The binder covers a largely hydrophobic surface, formed by helices, strands and adjoining loops and bordered by charged side chains, on an Adlercreutzia protein annotated as an Rpn family recombination-promoting nuclease/putative transposase. All structures and binding outcomes described here come from computation, and none has been measured.

Target sequence: MPKRFLKFSDRWMFNRVLCEKEVCRKVLRAALGIEVGEITYLNAEQAKEPAAASRGVRMDVFAREGSRVFDIEMQVSPEDRIGRRMRYYQAAIDATELGPGEDYGLLPESFVVFFCATDPFRAGEAVYSIERVCLDAPELVAGDDSHWRVFNASAAEDVAC

Starting binder sequence: SKEKVEAFMKSVDKSFSDIGNEEFLEYAKGHPEYLEEVKKNPNAFESFLYQLVAFLIGVQERR

Predicted complex (target, then binder):
């Protein structure tokens, strides 16, 4: 049987490898299917403190490229409510990227990317692409510029090259 | 394809080779749970990245 990909012992390697700018850039290109230019900021275990009295988060890898930001997370045992965790991580980005009195138009396009060792949605997909959709007019682009991806590493044996 | 995975790995060879197993060994001294991984796989970082890239390219090619 192949070894489980994304074991607990892989966490340090995940964080360390993705903190090389060229590796991070190219992994993001492959994971998201977009062009990614020069990474101008890259940090592992990035703390985000939205407010003094609120819950902070520690992001596994946080990257900035131009006017876009990326949170890259590894989850060995993803929780049942992973969507709420992703929502809070998105909120932490937004709350720390926008200062007092700044126009909402200054919020960066953001990508919250989770690599899960098991399938948190139990739907058998290798990747879930989560976007905000207007239910009354699904062709509308909501324009929030926030994008979520969940990679299900338990599917790796079936899909990997 | 395997060729795309190998091209990816070659394209980051210089950046990745600077990490090396020496840095992993130093980290593992403070984290004894990783010591067995080092003994089993002296190219642990390269092997991990290969698995990740193979997964991502495989996902990309199936879409």
């Amino acid at each position: 049987m192949p070894k489980r990909f994304l074991k607990f012992s892989d966490r340090w390697m995940f964080n360390r490898v993705l903190c090389e700018k060229e590796v991070c850039r190219k992994v993001l290109r492959a994971a998201l299917g977009i062009e990614v230019g020069e990474i101008t900021y890259l940090n592992a275990e990035q703390a985000k403190e939205p407010a003094a009295a609120s819950r902070g988060v520690r992001m596994d890898v946080f990257a900035r490229e131009g006017s876009r930001v990326f949170d890259i997370e590894m989850q060995v045992s993803p929780e049942d409510r992973i969507g709420r965790r992703m929502r809070y991580y998105q909120a932490a980005i937004d709350a720390t990227e926008l200062g007092p009195g700044e126009d909402y138009g200054l919020l960066p396009e953001s990508f919250v990317v989770f690599f899960c060792a098991t399938d948190p949605f139990r739907a058998g997909e290798a990747v879930y692409s989560i976007e905000r959709v207007c239910l009354d007019a699904p062709e509308l682009v909501a324009g929030d510029d926030s994008h979520w991806r969940v990679f299900n590493a338990s599917a790796a044996e079936d899909v990997a090259c | 394809s395997k060729e795309k995975v190998e091209a990816f790995m070659k394209s980051v060879d210089k950046s990745f080779s600077d990490i090396g197993n020496e840095e992993f060994l130093e980290y593992a001294k403070g984290h004894p749970e990783y010591l067995e991984e080092v003994k089993k796989n002296p190219n642990a970082f390269e092997s991990f990245l290969y698995q990740l890239v193979a997964f991502l390219i495989g996902v990309q090619e199936r879409r």

The binder is a 63-residue, four-helix minibinder. Its second helix lies against target Trp12 and Arg16, while its fourth runs from target Met13 past Phe115 and Phe151 to Cys161. Each variant is built on and compared with the template, the best design so far. Residues belong to the binder unless assigned to the target.

## Variant 1

One would expect p.Leu25Lys+p.Phe48Tyr to bind more tightly than the starting design. Position 25, in helix 2, makes no steady target contact either way. In helix 4, Tyr48 retains the packing of Phe48 on target Met13 and Phe14, trades target Phe5, Leu6 and Asp10 for Lys7, Phe8 and Val17, and hydrogen-bonds to the target's Phe8 backbone. A ring that also offers a hydroxyl plausibly suits this loop edge. Both mutations enter the template.

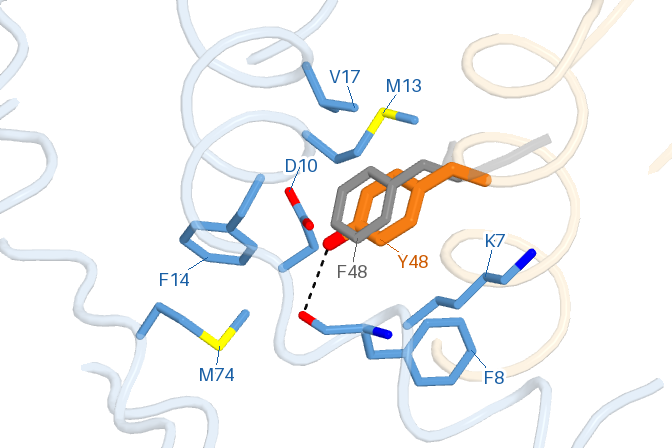
p.Phe48Tyr beside target Phe8, Met13 and Phe14, with the old side chain gray, the new one orange and target residues blue. The close-ups each come from a single predicted structure, whose polar contacts are dashed; the discussion ignores those that don't recur across predictions.

## Variant 2

The binder is changed by p.Phe8Ile+p.Phe16Tyr+p.Gln51Tyr, and the predicted result is weaker binding. In helix 1, Ile8 keeps target Lys26 but loses Val27. Tyr16, in helix 2, replaces packing on target Arg16 and Val17 with hydrogen bonds, while Tyr51, in helix 4, gains target Phe8 and Ala156. The lost packing may outweigh these additions.

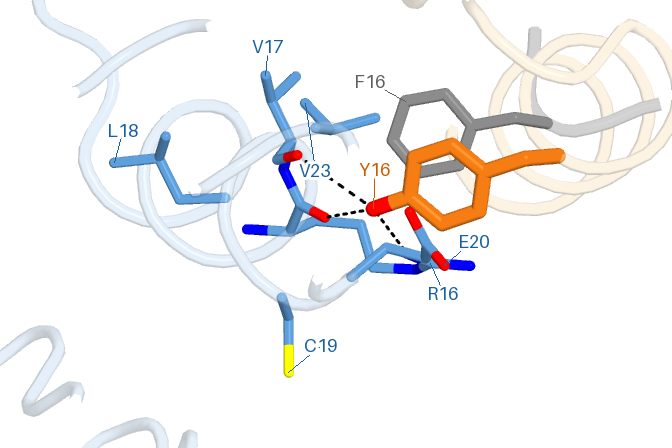
p.Phe16Tyr beside target Arg16, Val17, Glu20 and Val23.

## Variant 3

With p.Phe16Leu+p.Gly58Val+p.Arg63Val, the modelled complex is far less stable. Where Phe16 covers target Arg16, Val17, Glu20 and Val23, the smaller leucine reaches only Glu20. Val63, at the C-terminus, gives up arginine's packing on target Val127 and hydrogen bond to Ser129. New packing of Val58 on target Val159 apparently cannot compensate.

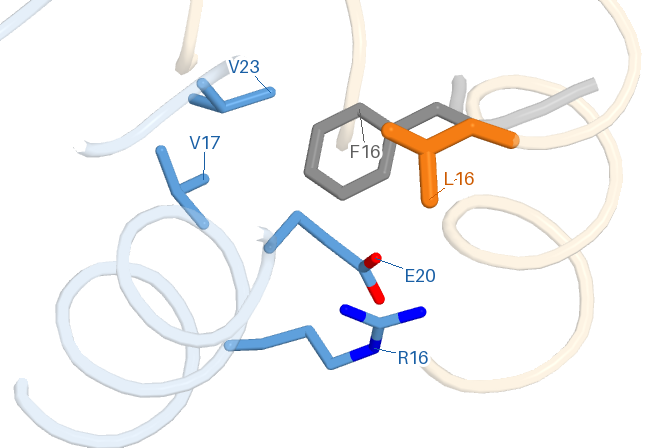
p.Phe16Leu beside target Arg16, Val17, Glu20 and Val23.

## Variant 4

The p.Val59Asp+p.Gln60Ile+p.Glu61Asp variant is expected to bind much more weakly. Near the end of helix 4, position 59 leaves target Val127 for Ala156, and Ile60 exchanges a hydrogen bond to the target's Ala31 backbone for packing on Phe151. Asp61 makes little contact, and the binder shifts. A carboxylate is probably costly in these nonpolar surroundings.

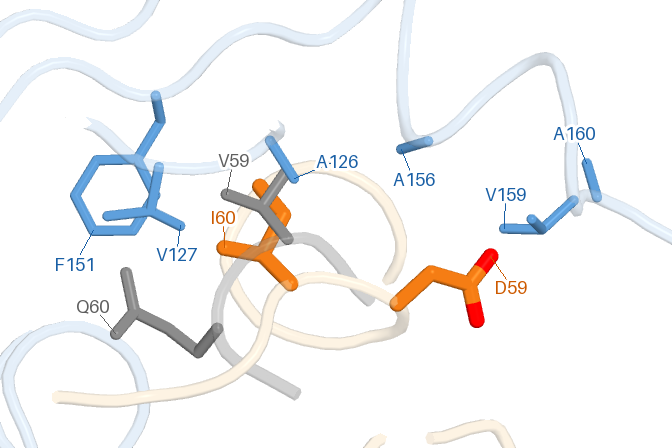
p.Val59Asp and p.Gln60Ile near target Val127, Phe151 and Ala156, with the old binder laid onto the new pose.

## Variant 5

Introducing p.Gln51Pro+p.Gln60Tyr severely impairs predicted binding. Gln51 only grazes the target, but proline lacks an amide hydrogen and may distort helix 4. Tyr60 rests on target Ala30, Ala31 and Gly33 without glutamine's hydrogen bond. The binder shifts, and helix 1 loses target Cys161.

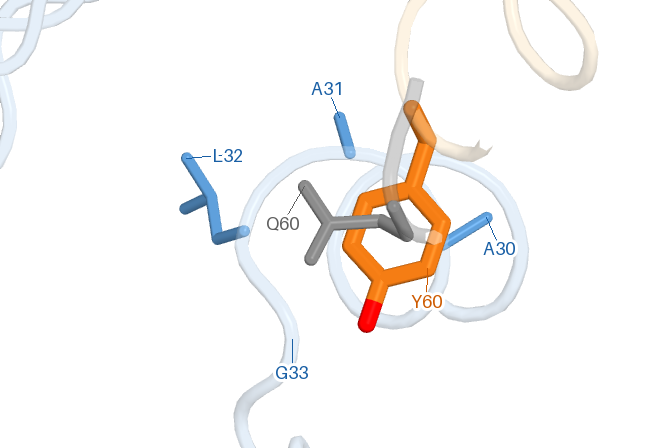
p.Gln60Tyr beside target Ala30, Ala31 and Gly33.

## Variant 6

If the binder acquires p.Tyr27Phe+p.Phe45Ile, the computed complex is about as stable as before. Phe27, in helix 2, still lies against target Trp12, suggesting that the hydroxyl is dispensable. Ile45, in helix 4, keeps target Met13 but releases Arg16 and Val17, perhaps offset by new packing from Leu49 and Leu52. The template is unchanged.

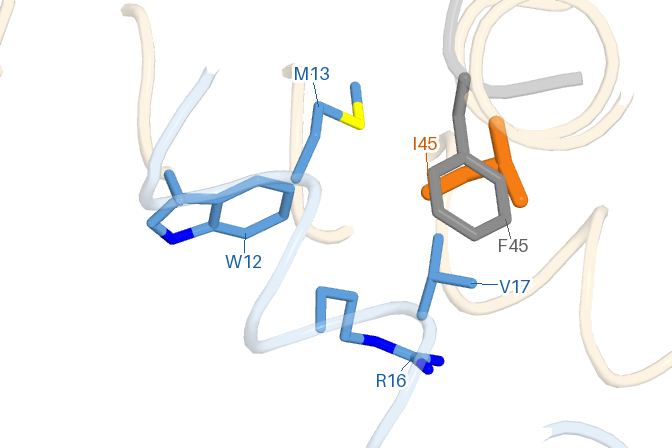
p.Phe45Ile beside target Met13, Arg16 and Val17.

## Variant 7

One would expect p.Ile19Lys+p.Lys40Thr+p.Leu52Phe to bind more tightly than the template. Position 19 only brushes target Arg16, and position 40 has no steady contact, before or after. In mid-helix 4, Leu52 packs only on target Phe8, whereas Phe52 also reaches target Phe14, Val17, Val27 and Phe115. Better filling of this hydrophobic pocket is the likeliest explanation, although it is not tested alone. All three mutations are carried forward.

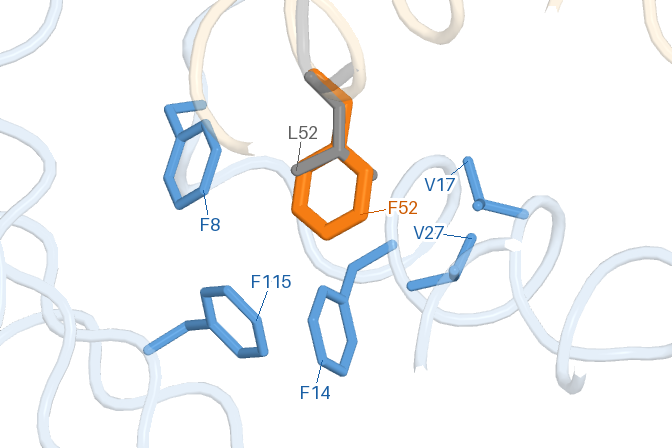
p.Leu52Phe among target Phe8, Phe14, Val17, Val27 and Phe115.

## Variant 8

The mutations p.Phe8Tyr+p.Glu23Ile+p.Phe55Ala bring a large predicted loss of binding. The binder cannot be placed reliably, so the new contacts are unknown. Alanine removes the helix 4 ring that covers target Phe8, Phe151, Ala153, Ala156 and Val159. Isoleucine cannot reproduce the salt bridge from Glu23, in helix 2, to target Arg16. Either could matter, as could the added hydroxyl near target Lys26 and Val27.

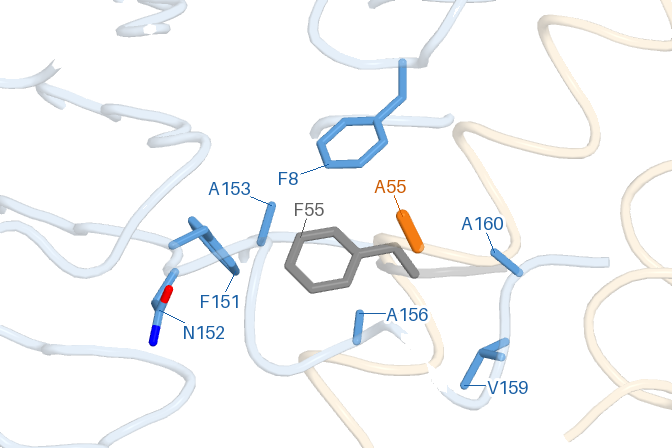
p.Phe55Ala with target Phe8, Phe151, Ala156 and Val159.

## Variant 9

With p.Phe16Tyr+p.Ala44Asp+p.Phe55Tyr, the modelled complex is less stable. Tyr16 keeps its packing this time and adds hydrogen bonds to the backbone of target Arg16 and Val17. Tyr55 bonds to the backbone of target Ala126 and Asn152, exchanging Phe8 and Ala153 for Phe5 and Phe115. Position 44 still barely meets target Met13. The contacts offer no clear explanation, though burying hydroxyls may cost more than their bonds repay.

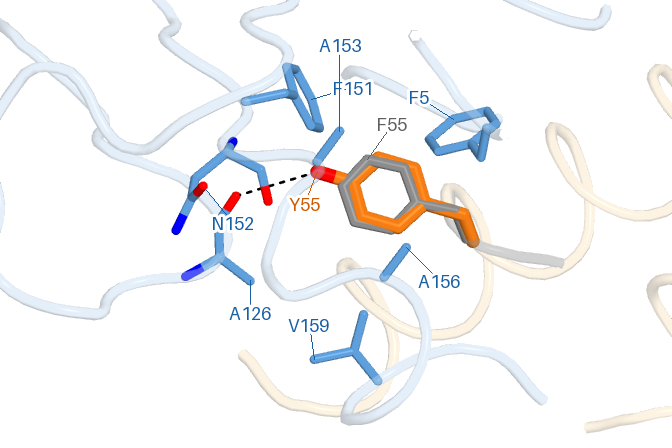
p.Phe55Tyr among target Ala126, Phe151, Asn152 and Val159.

## Variant 10

The p.Lys2Leu+p.Tyr27Phe+p.Phe52Tyr variant is expected to bind more weakly. Leu2 largely relinquishes target Cys161, and Phe27 stays on target Trp12. Tyr52 loses target Val17 and Val27 without gaining a hydrogen bond, which suggests that this pocket accommodates a hydroxyl poorly.

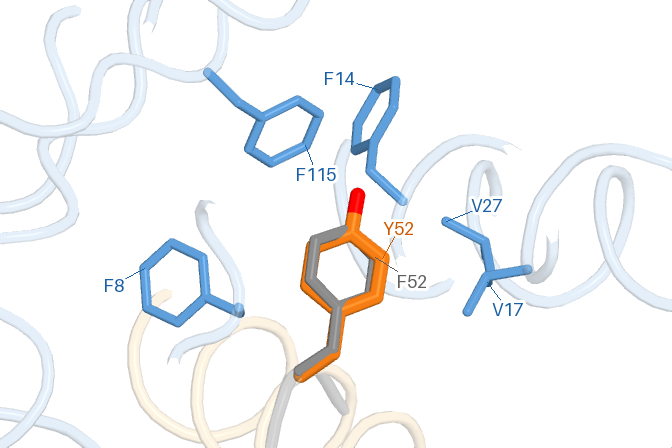
p.Phe52Tyr among target Phe14, Val17, Val27 and Phe115.

## Variant 11

After p.Gly20Leu+p.Tyr27Phe+p.Val59Met, predicted binding is greatly impaired. Leu20, in helix 2, packs on target Arg16 and Val17, Met59 extends from target Val127 to Ala126 and Val159, and Phe27 keeps target Trp12. However, helix 1 loses target Cys161, and Lys19 approaches the like-charged target Arg16. The added bulk may disturb the overall fit.

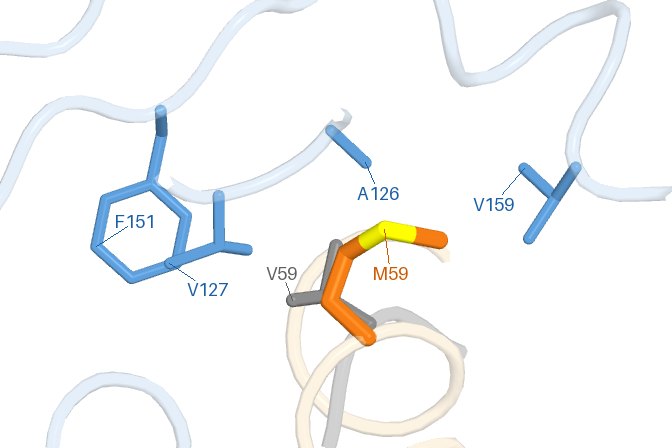
p.Val59Met beside target Ala126, Val127 and Val159.

## Variant 12

Given p.Ser11Asn+p.Glu23Trp, the computed complex becomes far less stable. Asn11, in helix 1, loses serine's hydrogen bonds to target Lys26. Trp23 packs on target Trp12 and Arg16 but cannot form the salt bridge, and Phe16 and Phe45 also lose that arginine. Glutamate may hold it in place for these rings.

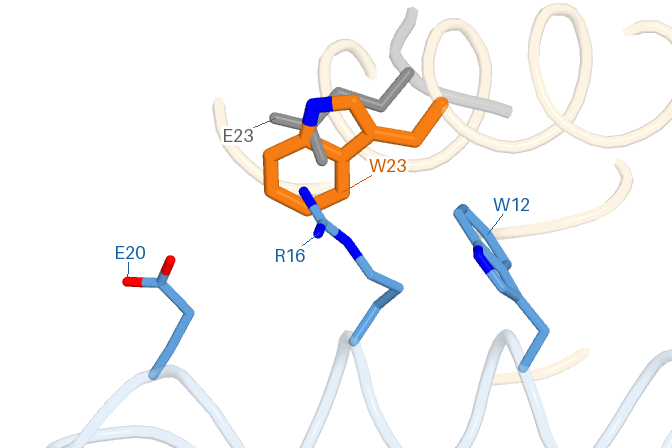
p.Glu23Trp beside target Trp12 and Arg16.

## Variant 13

One would expect p.Phe52Thr+p.Ala54Ser+p.Leu56Ile to bind more weakly. Small, polar Thr52 makes no steady contact in the pocket that phenylalanine fills. Ile56 keeps target Ala30, Ala31 and Phe115 but loses Phe151. An extra hydrogen bond from Ser54 to the target's Cys161 backbone seems insufficient to replace this packing.

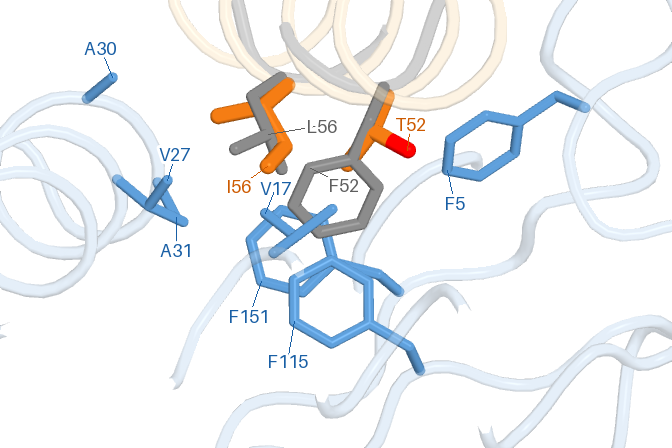
p.Phe52Thr and p.Leu56Ile near target Val27, Ala31, Phe115 and Phe151.

## Variant 14

The binder is changed by p.Phe52Gln+p.Arg63Glu, and a large drop in binding is predicted. Gln52 merely skims target Leu6 and Phe14, probably leaving the pocket underfilled. Glu63 removes a like-charge pairing with target Arg149, but also loses the hydrogen bond to target Ser129 and most contact with Val127.

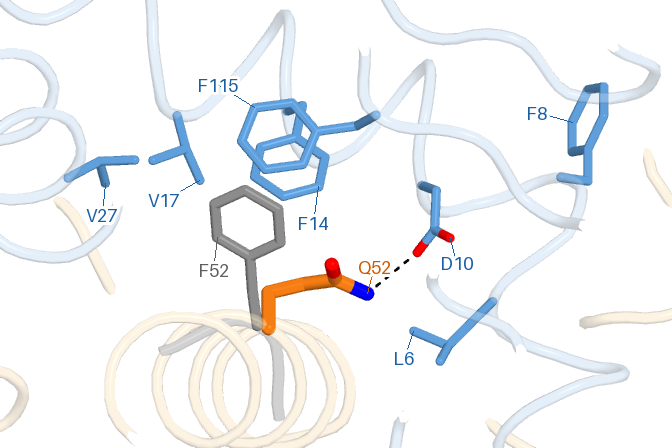
p.Phe52Gln near target Leu6, Phe14 and Phe115.

## Variant 15

With p.Ser11Asp+p.Glu23Arg+p.Val59Glu, the complex is predicted to be much less stable. No dependable binding geometry emerges, so explanations are tentative. Arg23 would face target Arg16 with a like charge, Glu59 would bring charge to target Val127, and Asp11 might disrupt hydrogen bonding to target Lys26.

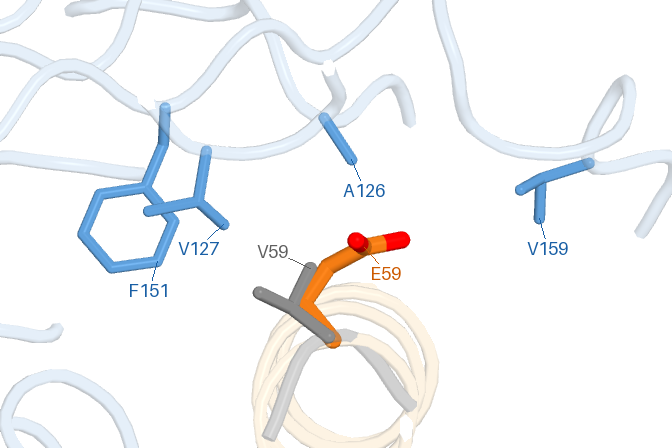
p.Val59Glu with target Val127, Phe151 and Val159.

## Variant 16

The p.Phe45Leu+p.Phe52Val variant is expected to bind more weakly. Leu45 keeps target Met13 and Val17 but loses Arg16, and Val52 retains only target Phe8. Since isoleucine at position 45 is tolerated in variant 6, the smaller residue at 52 is the likelier cause.

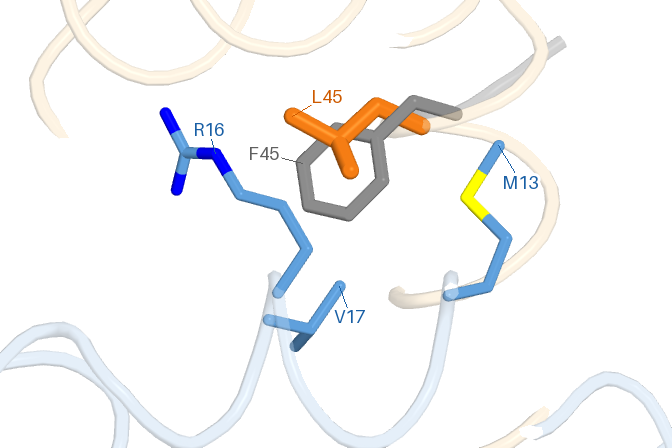
p.Phe45Leu beside target Met13, Arg16 and Val17.

## Variant 17

Introducing p.Gly20Glu+p.Glu37Val+p.Tyr48Trp sharply impairs predicted binding. Trp48 preserves tyrosine's contacts, adding target Leu6 and a hydrogen bond to the target's Lys7 backbone. Position 37, in helix 3, moves from target Phe5 to Leu6. Glu20 finds no steady partner, and Phe16 loses target Arg16. The contacts explain little of so large a decline, although both replacements of Gly20 occur in poorly scoring variants.

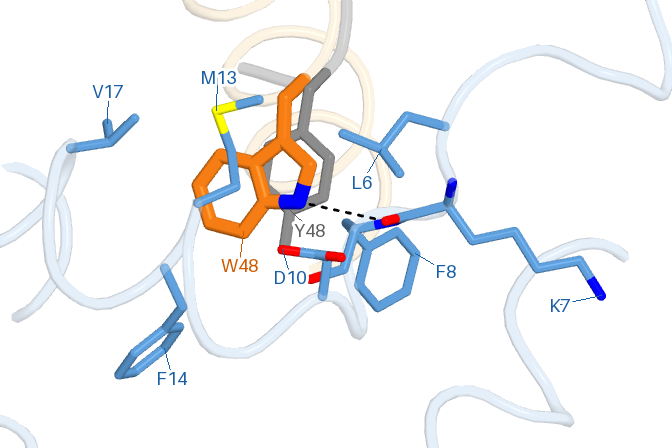
p.Tyr48Trp beside target Leu6, Lys7, Phe8 and Phe14.

## Variant 18

If the binder acquires p.Glu23Phe+p.Ala44Leu, the modelled complex is far less stable. Phe23 lies on target Arg16 without a salt bridge, Phe16 loses that arginine, and Phe24 loses target Trp12. Leu44 hardly reaches the target. Loss of the acidic partner for target Arg16 is again the probable cause.

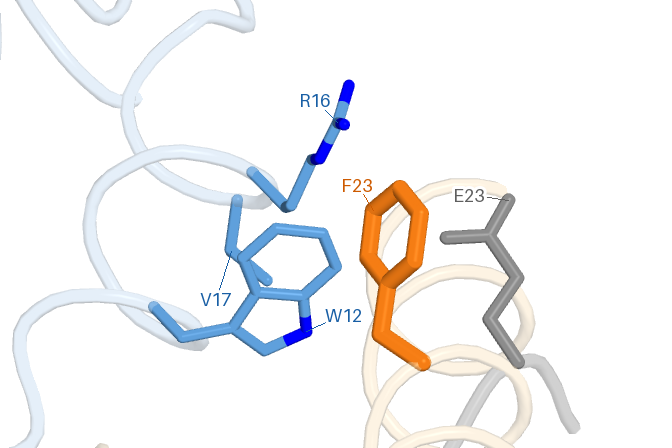
p.Glu23Phe beside target Trp12, Arg16 and Val17.

## The resulting design and the target's preferences

The best design overall is variant 7, which carries p.Ile19Lys+p.Leu25Lys+p.Lys40Thr+p.Phe48Tyr+p.Leu52Phe relative to the start. It is predicted to bind far better than the starting design, through a confidently modelled interface.

Final binder sequence: SKEKVEAFMKSVDKSFSDKGNEEFKEYAKGHPEYLEEVKTNPNAFESYLYQFVAFLIGVQERR

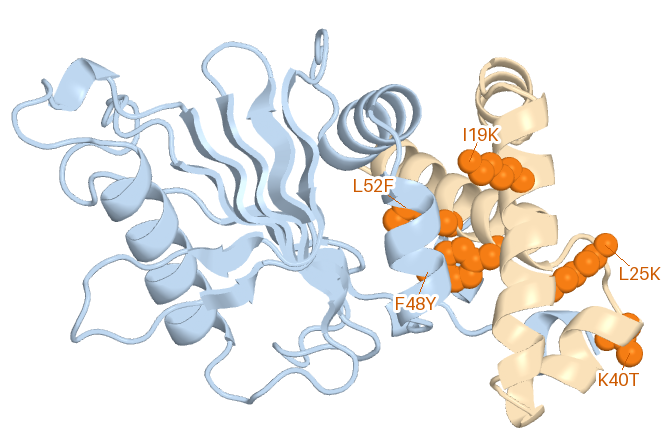
The final complex, with the target pale blue, the binder pale orange and side chains that differ from the start as orange spheres.

Because every variant combines mutations, preferences at single positions remain inferences. The predictions favor an aromatic face on helix 4: Tyr48 bonding to the target's Phe8 backbone, Phe52 filling the pocket around target Phe14, Val27 and Phe115, and Phe55 covering target Phe151 and Val159. Leu56 and a compact, nonpolar Val59 extend this face, while Gln60 and Arg63 supply hydrogen bonds at its end.

Elsewhere, the predictions favor Phe16 against target Val17 and Val23, Gly20 left small, and an acidic Glu23 paired with target Arg16. Phe8 and Ser11 are best retained against target Lys26. Positions 27 and 45 appear more permissive, accepting phenylalanine and isoleucine together.

The modelled outcomes argue against smaller or polar residues at 52, hydroxyls on the rings at 16 and 55, charge or extra bulk at 59, proline within helix 4, and loss of the salt bridge at 23. Added contacts alone do not ensure better predicted binding; the favored designs fill the hydrophobic surface while keeping the polar interactions at its rim.